Shaping a nanobody interface against a CdiA-CT protein

The target was a bacterial CdiA-CT RNase A domain-containing protein from Amycolatopsis, or possibly one domain of it: MNRDDGRSRSDRPDRERVAKLRADERAYGGHTFQRHVDIGPAGTRERALRILAAHDGAGCHRAGDATRWTSEHALARAVGGVERSPEYRKRLASAEDAIRRGEPPQTVRPVVRVRLADVLGPAWRSGVAGHRADATRVQPTRFGAGAQVVAVYRARPGGGWVLHTCYPVPRAGNP

The starting binder was a nanobody of 112 residues: EVQLVESGGGLVQAGGSLRLSCVASGISISDDSMAWYRQPPGNERDWVATIEGEDTYYADSVKGRFTVSRDNAKNTLYLQMNSLEPEDTATYYCWDKMNHIWGQGTLVTVSS

Numbering ran sequentially along each chain, without an antibody scheme. Every structure and binding outcome came from computation, and none was measured.

The site combined the target's helical residues Arg91, Ala98, Arg101 and Thr107, loop residues Gly102 to Pro104 and Arg109, and strand residue Val111. The binder's framework held target Arg101 through Glu44, Arg45 and Trp47, while binder Tyr37, Thr50 and Lys97 converged on target Glu103. The binder's CDR2 loop also met target Thr107 and Arg109, and its CDR3 reached target Arg91, Ala98 and Val111. This design served as the initial running best.

The mutations p.Asp31Asn, p.Lys97Arg and p.Asn99Lys were predicted to leave the interface about as strong as before. Binder Lys97 had formed a salt bridge with target Glu103 and a hydrogen bond to the backbone of target Thr107. Arginine, also positive, kept the bridge and exchanged the hydrogen bond for packing against target Val108. Binder positions 31 and 99 made no lasting contact before or after. The mutant was not retained.

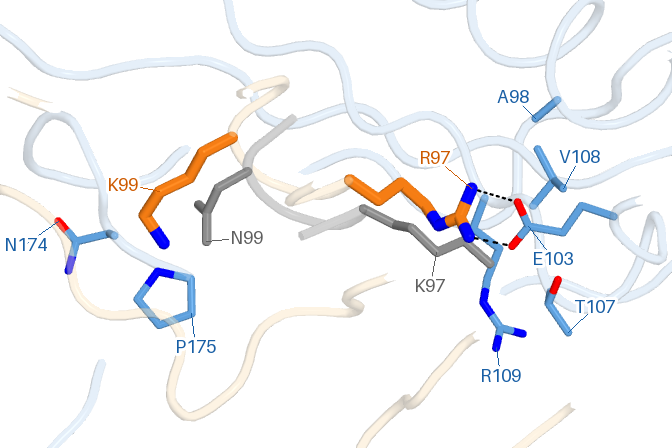
Mutations p.Lys97Arg and p.Asn99Lys, with old side chains gray, new ones orange, and target residues including Glu103, Thr107 and Val108 blue. Here and below, any dashes link polar atoms that lie close in one sampled model; the text goes by what most predictions agree on, which may be fewer bonds.

The p.Lys97Trp mutant was a weaker predicted binder than the running best. Tryptophan removed the positive charge that had paired with target Glu103, a plausible cost in this setting, but the mutant could not be placed reliably enough to show what the ring did.

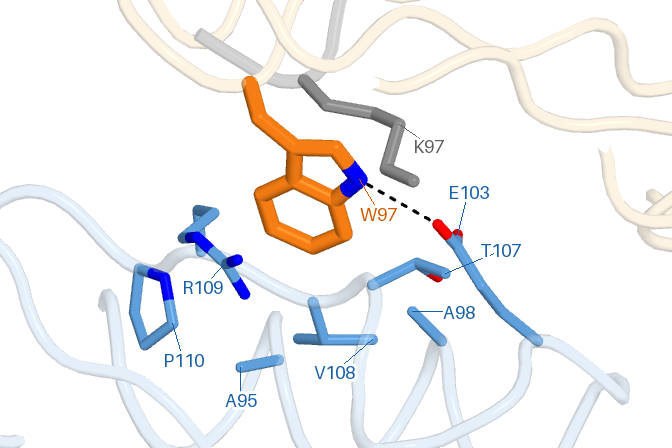
Mutation p.Lys97Trp near target Ala98, Glu103 and Thr107.

With p.Glu52Tyr, the binder was expected to hold the target less tightly. Binder Glu52, in CDR2, had made a salt bridge with target Arg109. Tyrosine both removed the charge and added bulk, and without a dependable structure this mutant could not separate those effects.

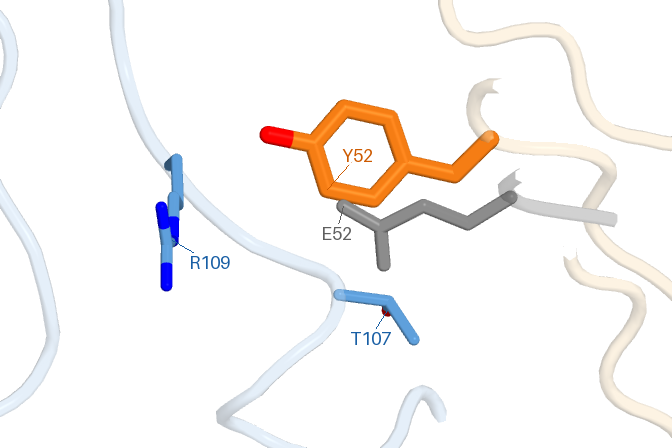
Mutation p.Glu52Tyr beside target Thr107 and Arg109.

Modelling indicated that p.Thr50Phe, p.Trp95Arg and p.Asn99Asp together weakened the interface. Phenylalanine lacked the hydroxyl through which binder Thr50 had bonded to target Glu103, and arginine put a charge where binder Trp95 had rested on target Ala98. Either could have hurt, but the new contacts were uncertain.

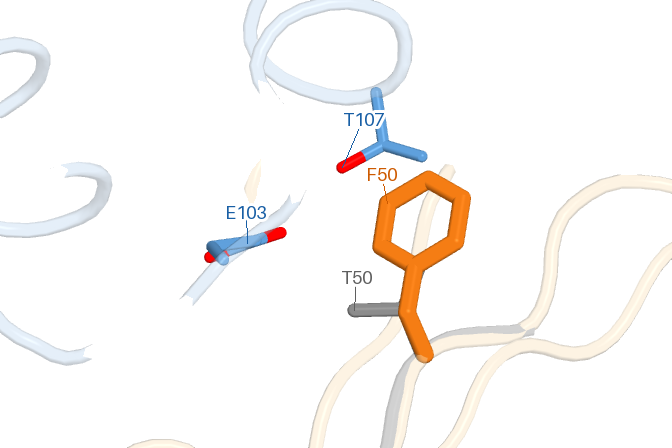
Mutation p.Thr50Phe, overlaid on the earlier pose, with target Glu103 and Thr107.

The mutant carrying p.Asp31Tyr, p.Thr50Val and p.Tyr57Phe was computed to be a weaker binder than the running best. Valine resembled threonine in shape but could not donate a hydrogen bond to target Glu103. Phenylalanine kept the ring of binder Tyr57, which had lain against target Thr107. No clear binding arrangement emerged, and no single mutation could be blamed.

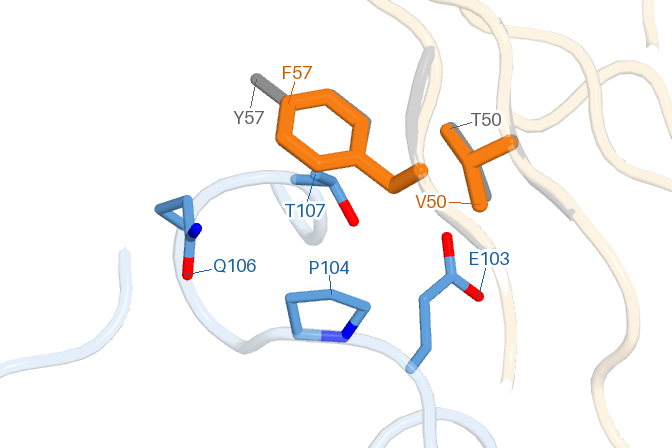
Mutations p.Tyr57Phe and p.Thr50Val, overlaid on the earlier pose, with target Glu103, Pro104 and Thr107.

Together, p.Asp31Tyr, p.Met98Leu and p.Asn99Thr were expected to loosen binding. Of the replaced residues, only Met98 in CDR3 had steadily touched the target, at Val111. Branched leucine may have fitted that strand less well than flexible methionine, although the mutant's placement was unresolved.

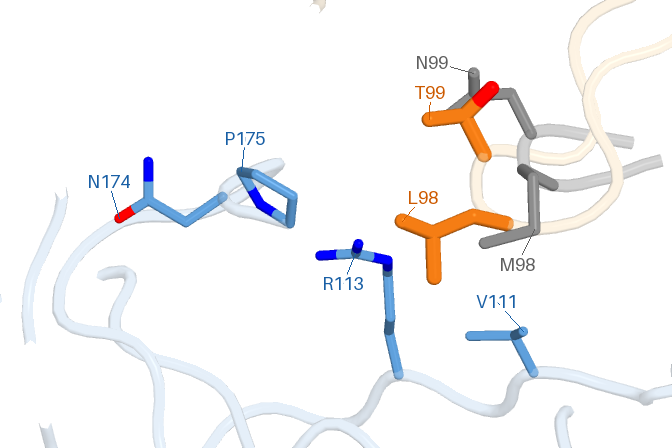
Mutations p.Met98Leu and p.Asn99Thr with target Val111, Arg113 and Asn174.

The pair p.Asp31Tyr and p.His100Asn strengthened the modelled interface. Binder His100, in CDR3, had both packed against and hydrogen-bonded to target Arg91. Asparagine kept the packing alone, while binder Lys97 gained a backbone hydrogen bond to that arginine. The smaller residue perhaps let the loop settle differently. Binder Tyr31 made no stable contact, though an indirect contribution remained possible. This mutant became the running best.

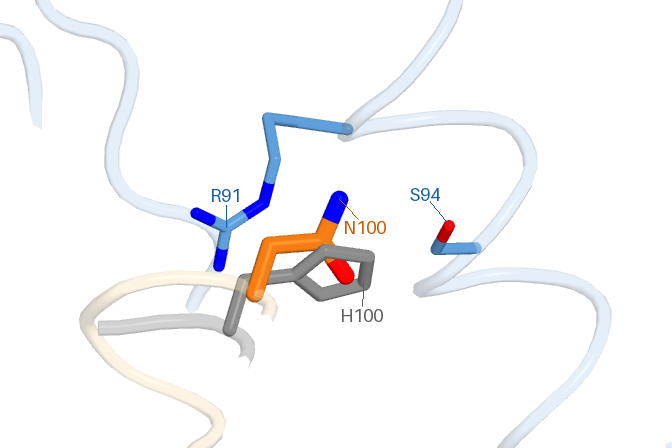
Mutation p.His100Asn beside target Arg91 and Ser94.

The mutant with p.Thr50His, p.Glu52Gln and p.Lys97Arg was a far weaker predicted binder than the running best. It altered partners of target Glu103 and neutralized the charge facing target Arg109, and no trustworthy complex resulted. Arginine had been tolerated earlier at binder position 97, so suspicion fell tentatively on the CDR2 mutations.

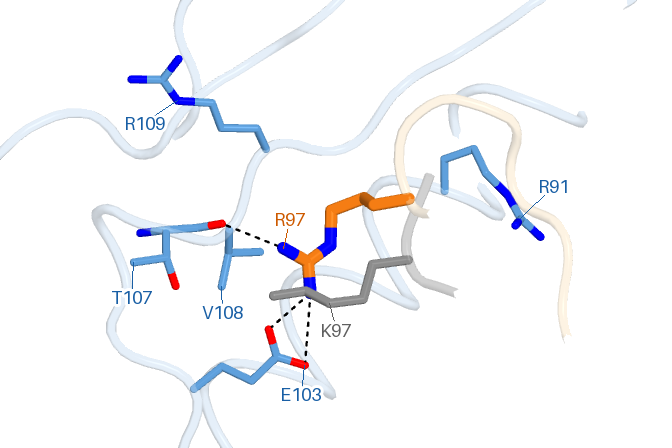
Mutation p.Lys97Arg with target Arg91, Glu103 and Thr107.

After p.Tyr57Asn, p.Met98Asp and p.Asn100Arg, the binder was expected to bind much less tightly. It lost the ring beside target Thr107, and in the former arrangement it would have set an acid against nonpolar target Val111 and a positive charge beside target Arg91. Each was a plausible penalty, but no reliable structure distinguished them.

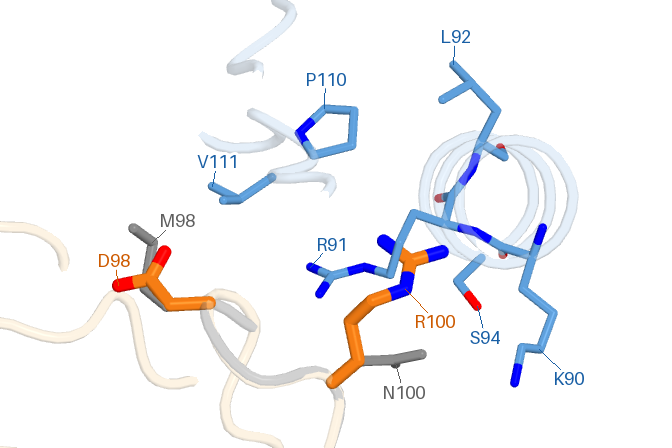
Mutations p.Met98Asp and p.Asn100Arg, overlaid on the earlier pose, with target Arg91 and Val111.

In the model, p.Glu52Asp with p.Tyr57Ile greatly weakened the interface. Aspartate kept the charge facing target Arg109 on a shorter arm, and isoleucine replaced the flat ring on target Thr107 with a branched group. The new geometry was undetermined, but keeping the charge was evidently not enough.

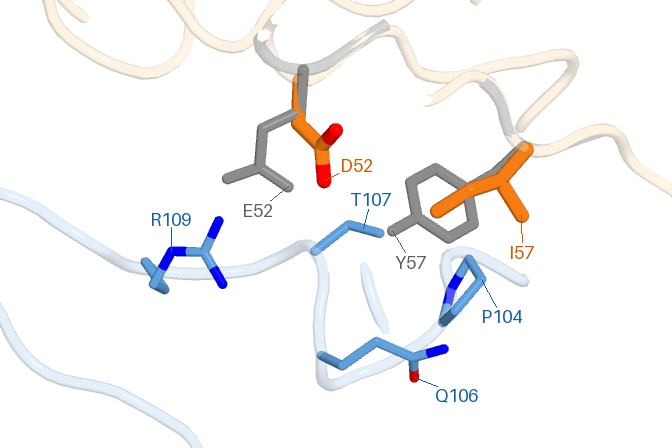
Mutations p.Glu52Asp and p.Tyr57Ile, overlaid on the earlier pose, with target Thr107 and Arg109.

The p.Met98Asn mutant was predicted to be a much weaker binder than the running best. Binder Met98 had covered target Val111 and made a backbone hydrogen bond to target Arg91. Although the mutant had no clear placement, the loss belonged to this position, probably because a short polar amide could not replace methionine's hydrophobic packing.

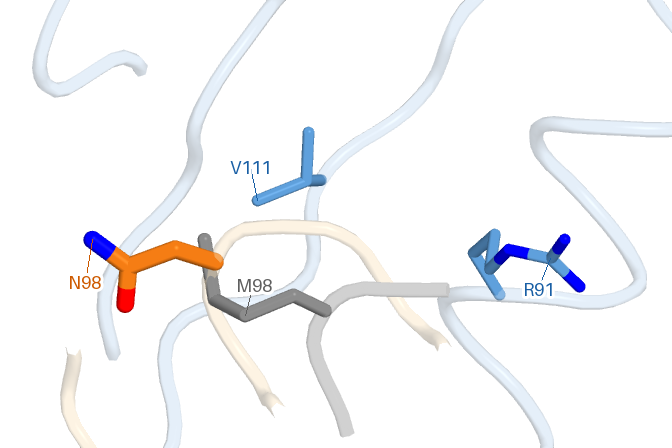
Mutation p.Met98Asn beside target Arg91 and Val111.

Made in the current running best, p.Lys97Trp was expected to tighten binding. Lysine's salt bridge with target Glu103 and its bonds to target Arg91 and Thr107 gave way to an indole ring nestled among target Ala95, Ala98, Glu103, Val108 and Arg109, with a hydrogen bond to that glutamate. Binder Asn100 also gained a hydrogen bond to the backbone of target Val111. These gains apparently outweighed further losses, where binder Tyr37 and Arg45 had met target Arg101 and binder Trp95 had met target Ala98. The same mutation had hurt the starting design, so its value depended on binder position 31, position 100 or both. The mutant became the running best.

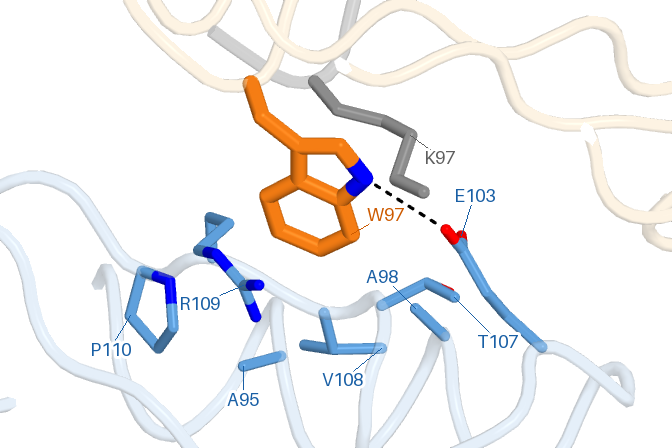
Mutation p.Lys97Trp among target Ala95, Ala98, Glu103, Val108 and Arg109.

Modelling indicated that p.Asn100Val sharply weakened the interface. Asparagine had lain against target Arg91 and bonded to the backbone of target Val111. In the mutant the binder shifted, its Val100 met target Ile51, and its Trp47 lost a backbone hydrogen bond with target Arg101. The polar amide had probably helped hold the whole binder in register.

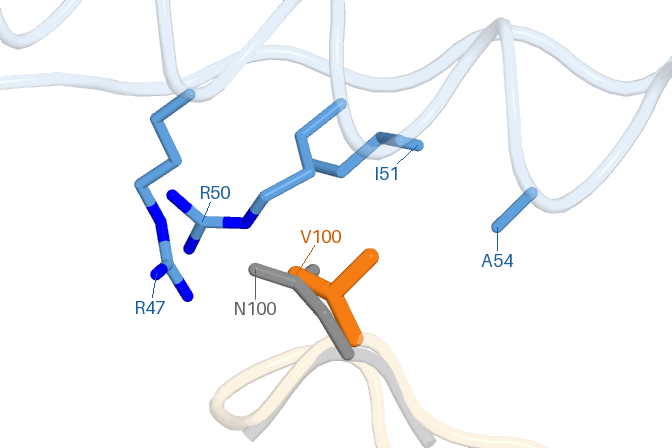
Mutation p.Asn100Val, with the earlier binder overlaid on the new pose, near target Arg50, Ile51 and Ala54.

The CDR1 mutant with p.Ser28Thr, p.Tyr31Gly and p.Ser33Asn was a stronger predicted binder than the running best. Binder Ser33 had only grazed the target, whereas the longer asparagine bonded to the backbone of target Thr107 and leaned on target Arg109. Binder Thr28 kept serine's packing with target Arg62 but not its hydrogen bond, and glycine gave up a faint contact with target His55. The contacts pointed to binder Asn33, although no mutant isolated it. All three mutations were carried forward.

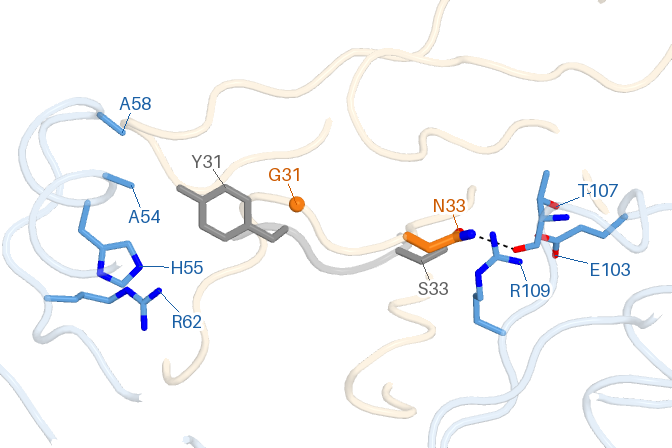
Mutations p.Ser33Asn and p.Tyr31Gly with target His55, Arg62, Thr107 and Arg109.

With p.Met98Trp, binding was expected to be far looser. Methionine had fitted against target Val111, with a backbone hydrogen bond to target Arg113. The mutant found no convincing position, possibly because the rigid ring was too large there. Hydrophobicity alone seemed insufficient.

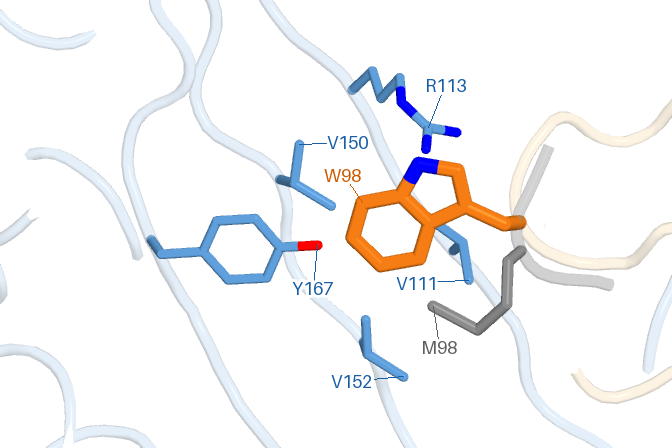
Mutation p.Met98Trp, overlaid on the earlier pose, with target Val111, Arg113 and Val152.

The mutation p.Glu52Ser left the modelled interface about equally strong. The salt bridge to target Arg109 disappeared, serine merely brushed target Thr107, and binder Tyr57 gained packing against target Pro104. The bridge thus appeared dispensable in this background, hinting that tyrosine's bulk had mattered earlier at position 52. The running best kept its glutamate.

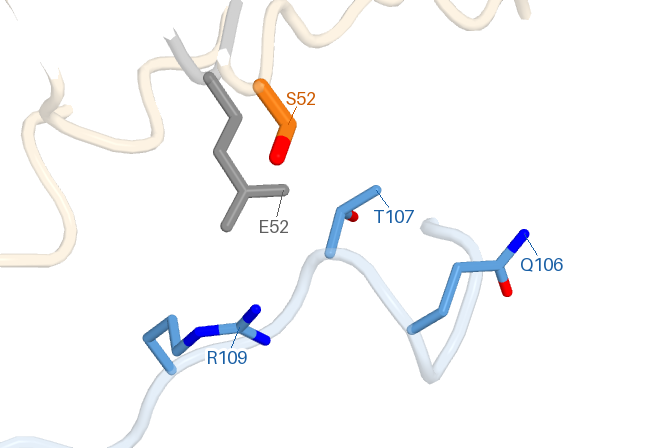
Mutation p.Glu52Ser near target Gln106, Thr107 and Arg109.

The mutant combining p.Thr50Ser, p.Met98Asp and p.Asn100His was computed to be a far weaker binder than the running best. Serine retained a hydroxyl that might have served target Glu103, but the other mutations replaced residues that had gripped target Val111. No dependable structure emerged, though the result agreed with the single mutants at binder positions 98 and 100.

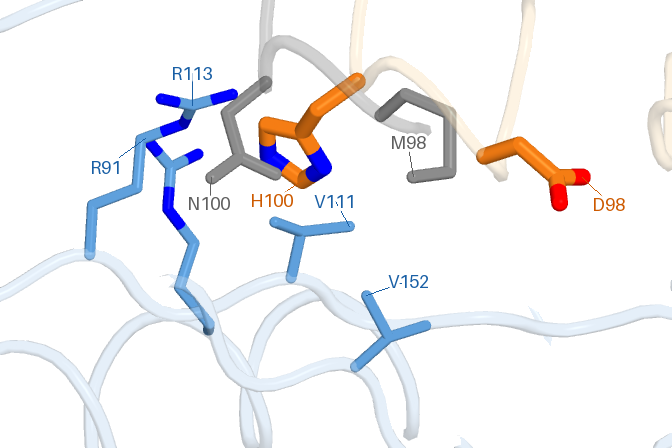
Mutations p.Asn100His and p.Met98Asp with target Arg91, Val111 and Arg113.

The best design overall had this sequence: EVQLVESGGGLVQAGGSLRLSCVASGITISGDNMAWYRQPPGNERDWVATIEGEDTYYADSVKGRFTVSRDNAKNTLYLQMNSLEPEDTATYYCWDWMNNIWGQGTLVTVSS

It differed from the start by p.Ser28Thr, p.Asp31Gly, p.Ser33Asn, p.Lys97Trp and p.His100Asn. Its predicted binding was far better, and its interface was modelled with confidence.

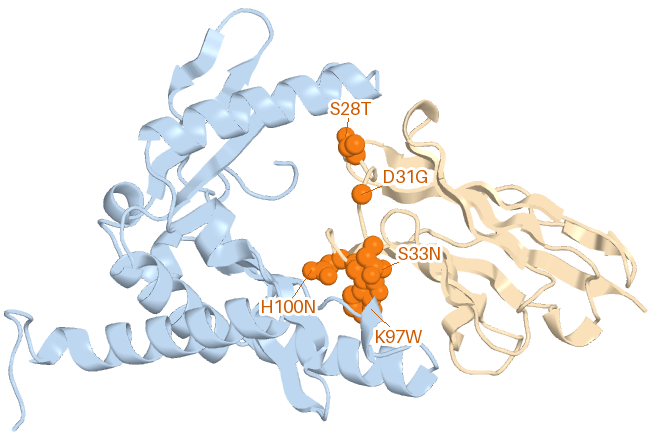
The final complex, with the target pale blue, the binder pale orange and side chains that differ from the start as orange spheres.

The predictions favored a binder whose CDR3 combined a broad aromatic Trp97 between target Ala98 and Val108, a slender hydrophobic Met98 on target Val111, and a small polar Asn100 bonded to that valine's backbone. Around this core, binder Tyr37 and Thr50 offered hydroxyls to target Glu103, binder Asn33 and Tyr57 brought an amide and a ring to target Thr107, and framework residues 44 to 47 held target Arg101 through packing, backbone bonds and the acidic Asp46. Binder position 52 accepted glutamate or serine. The substitutions to avoid were asparagine or tryptophan at 98, valine at 100 and tyrosine at 52, while tryptophan at 97 was favored only after positions 31 and 100 had changed.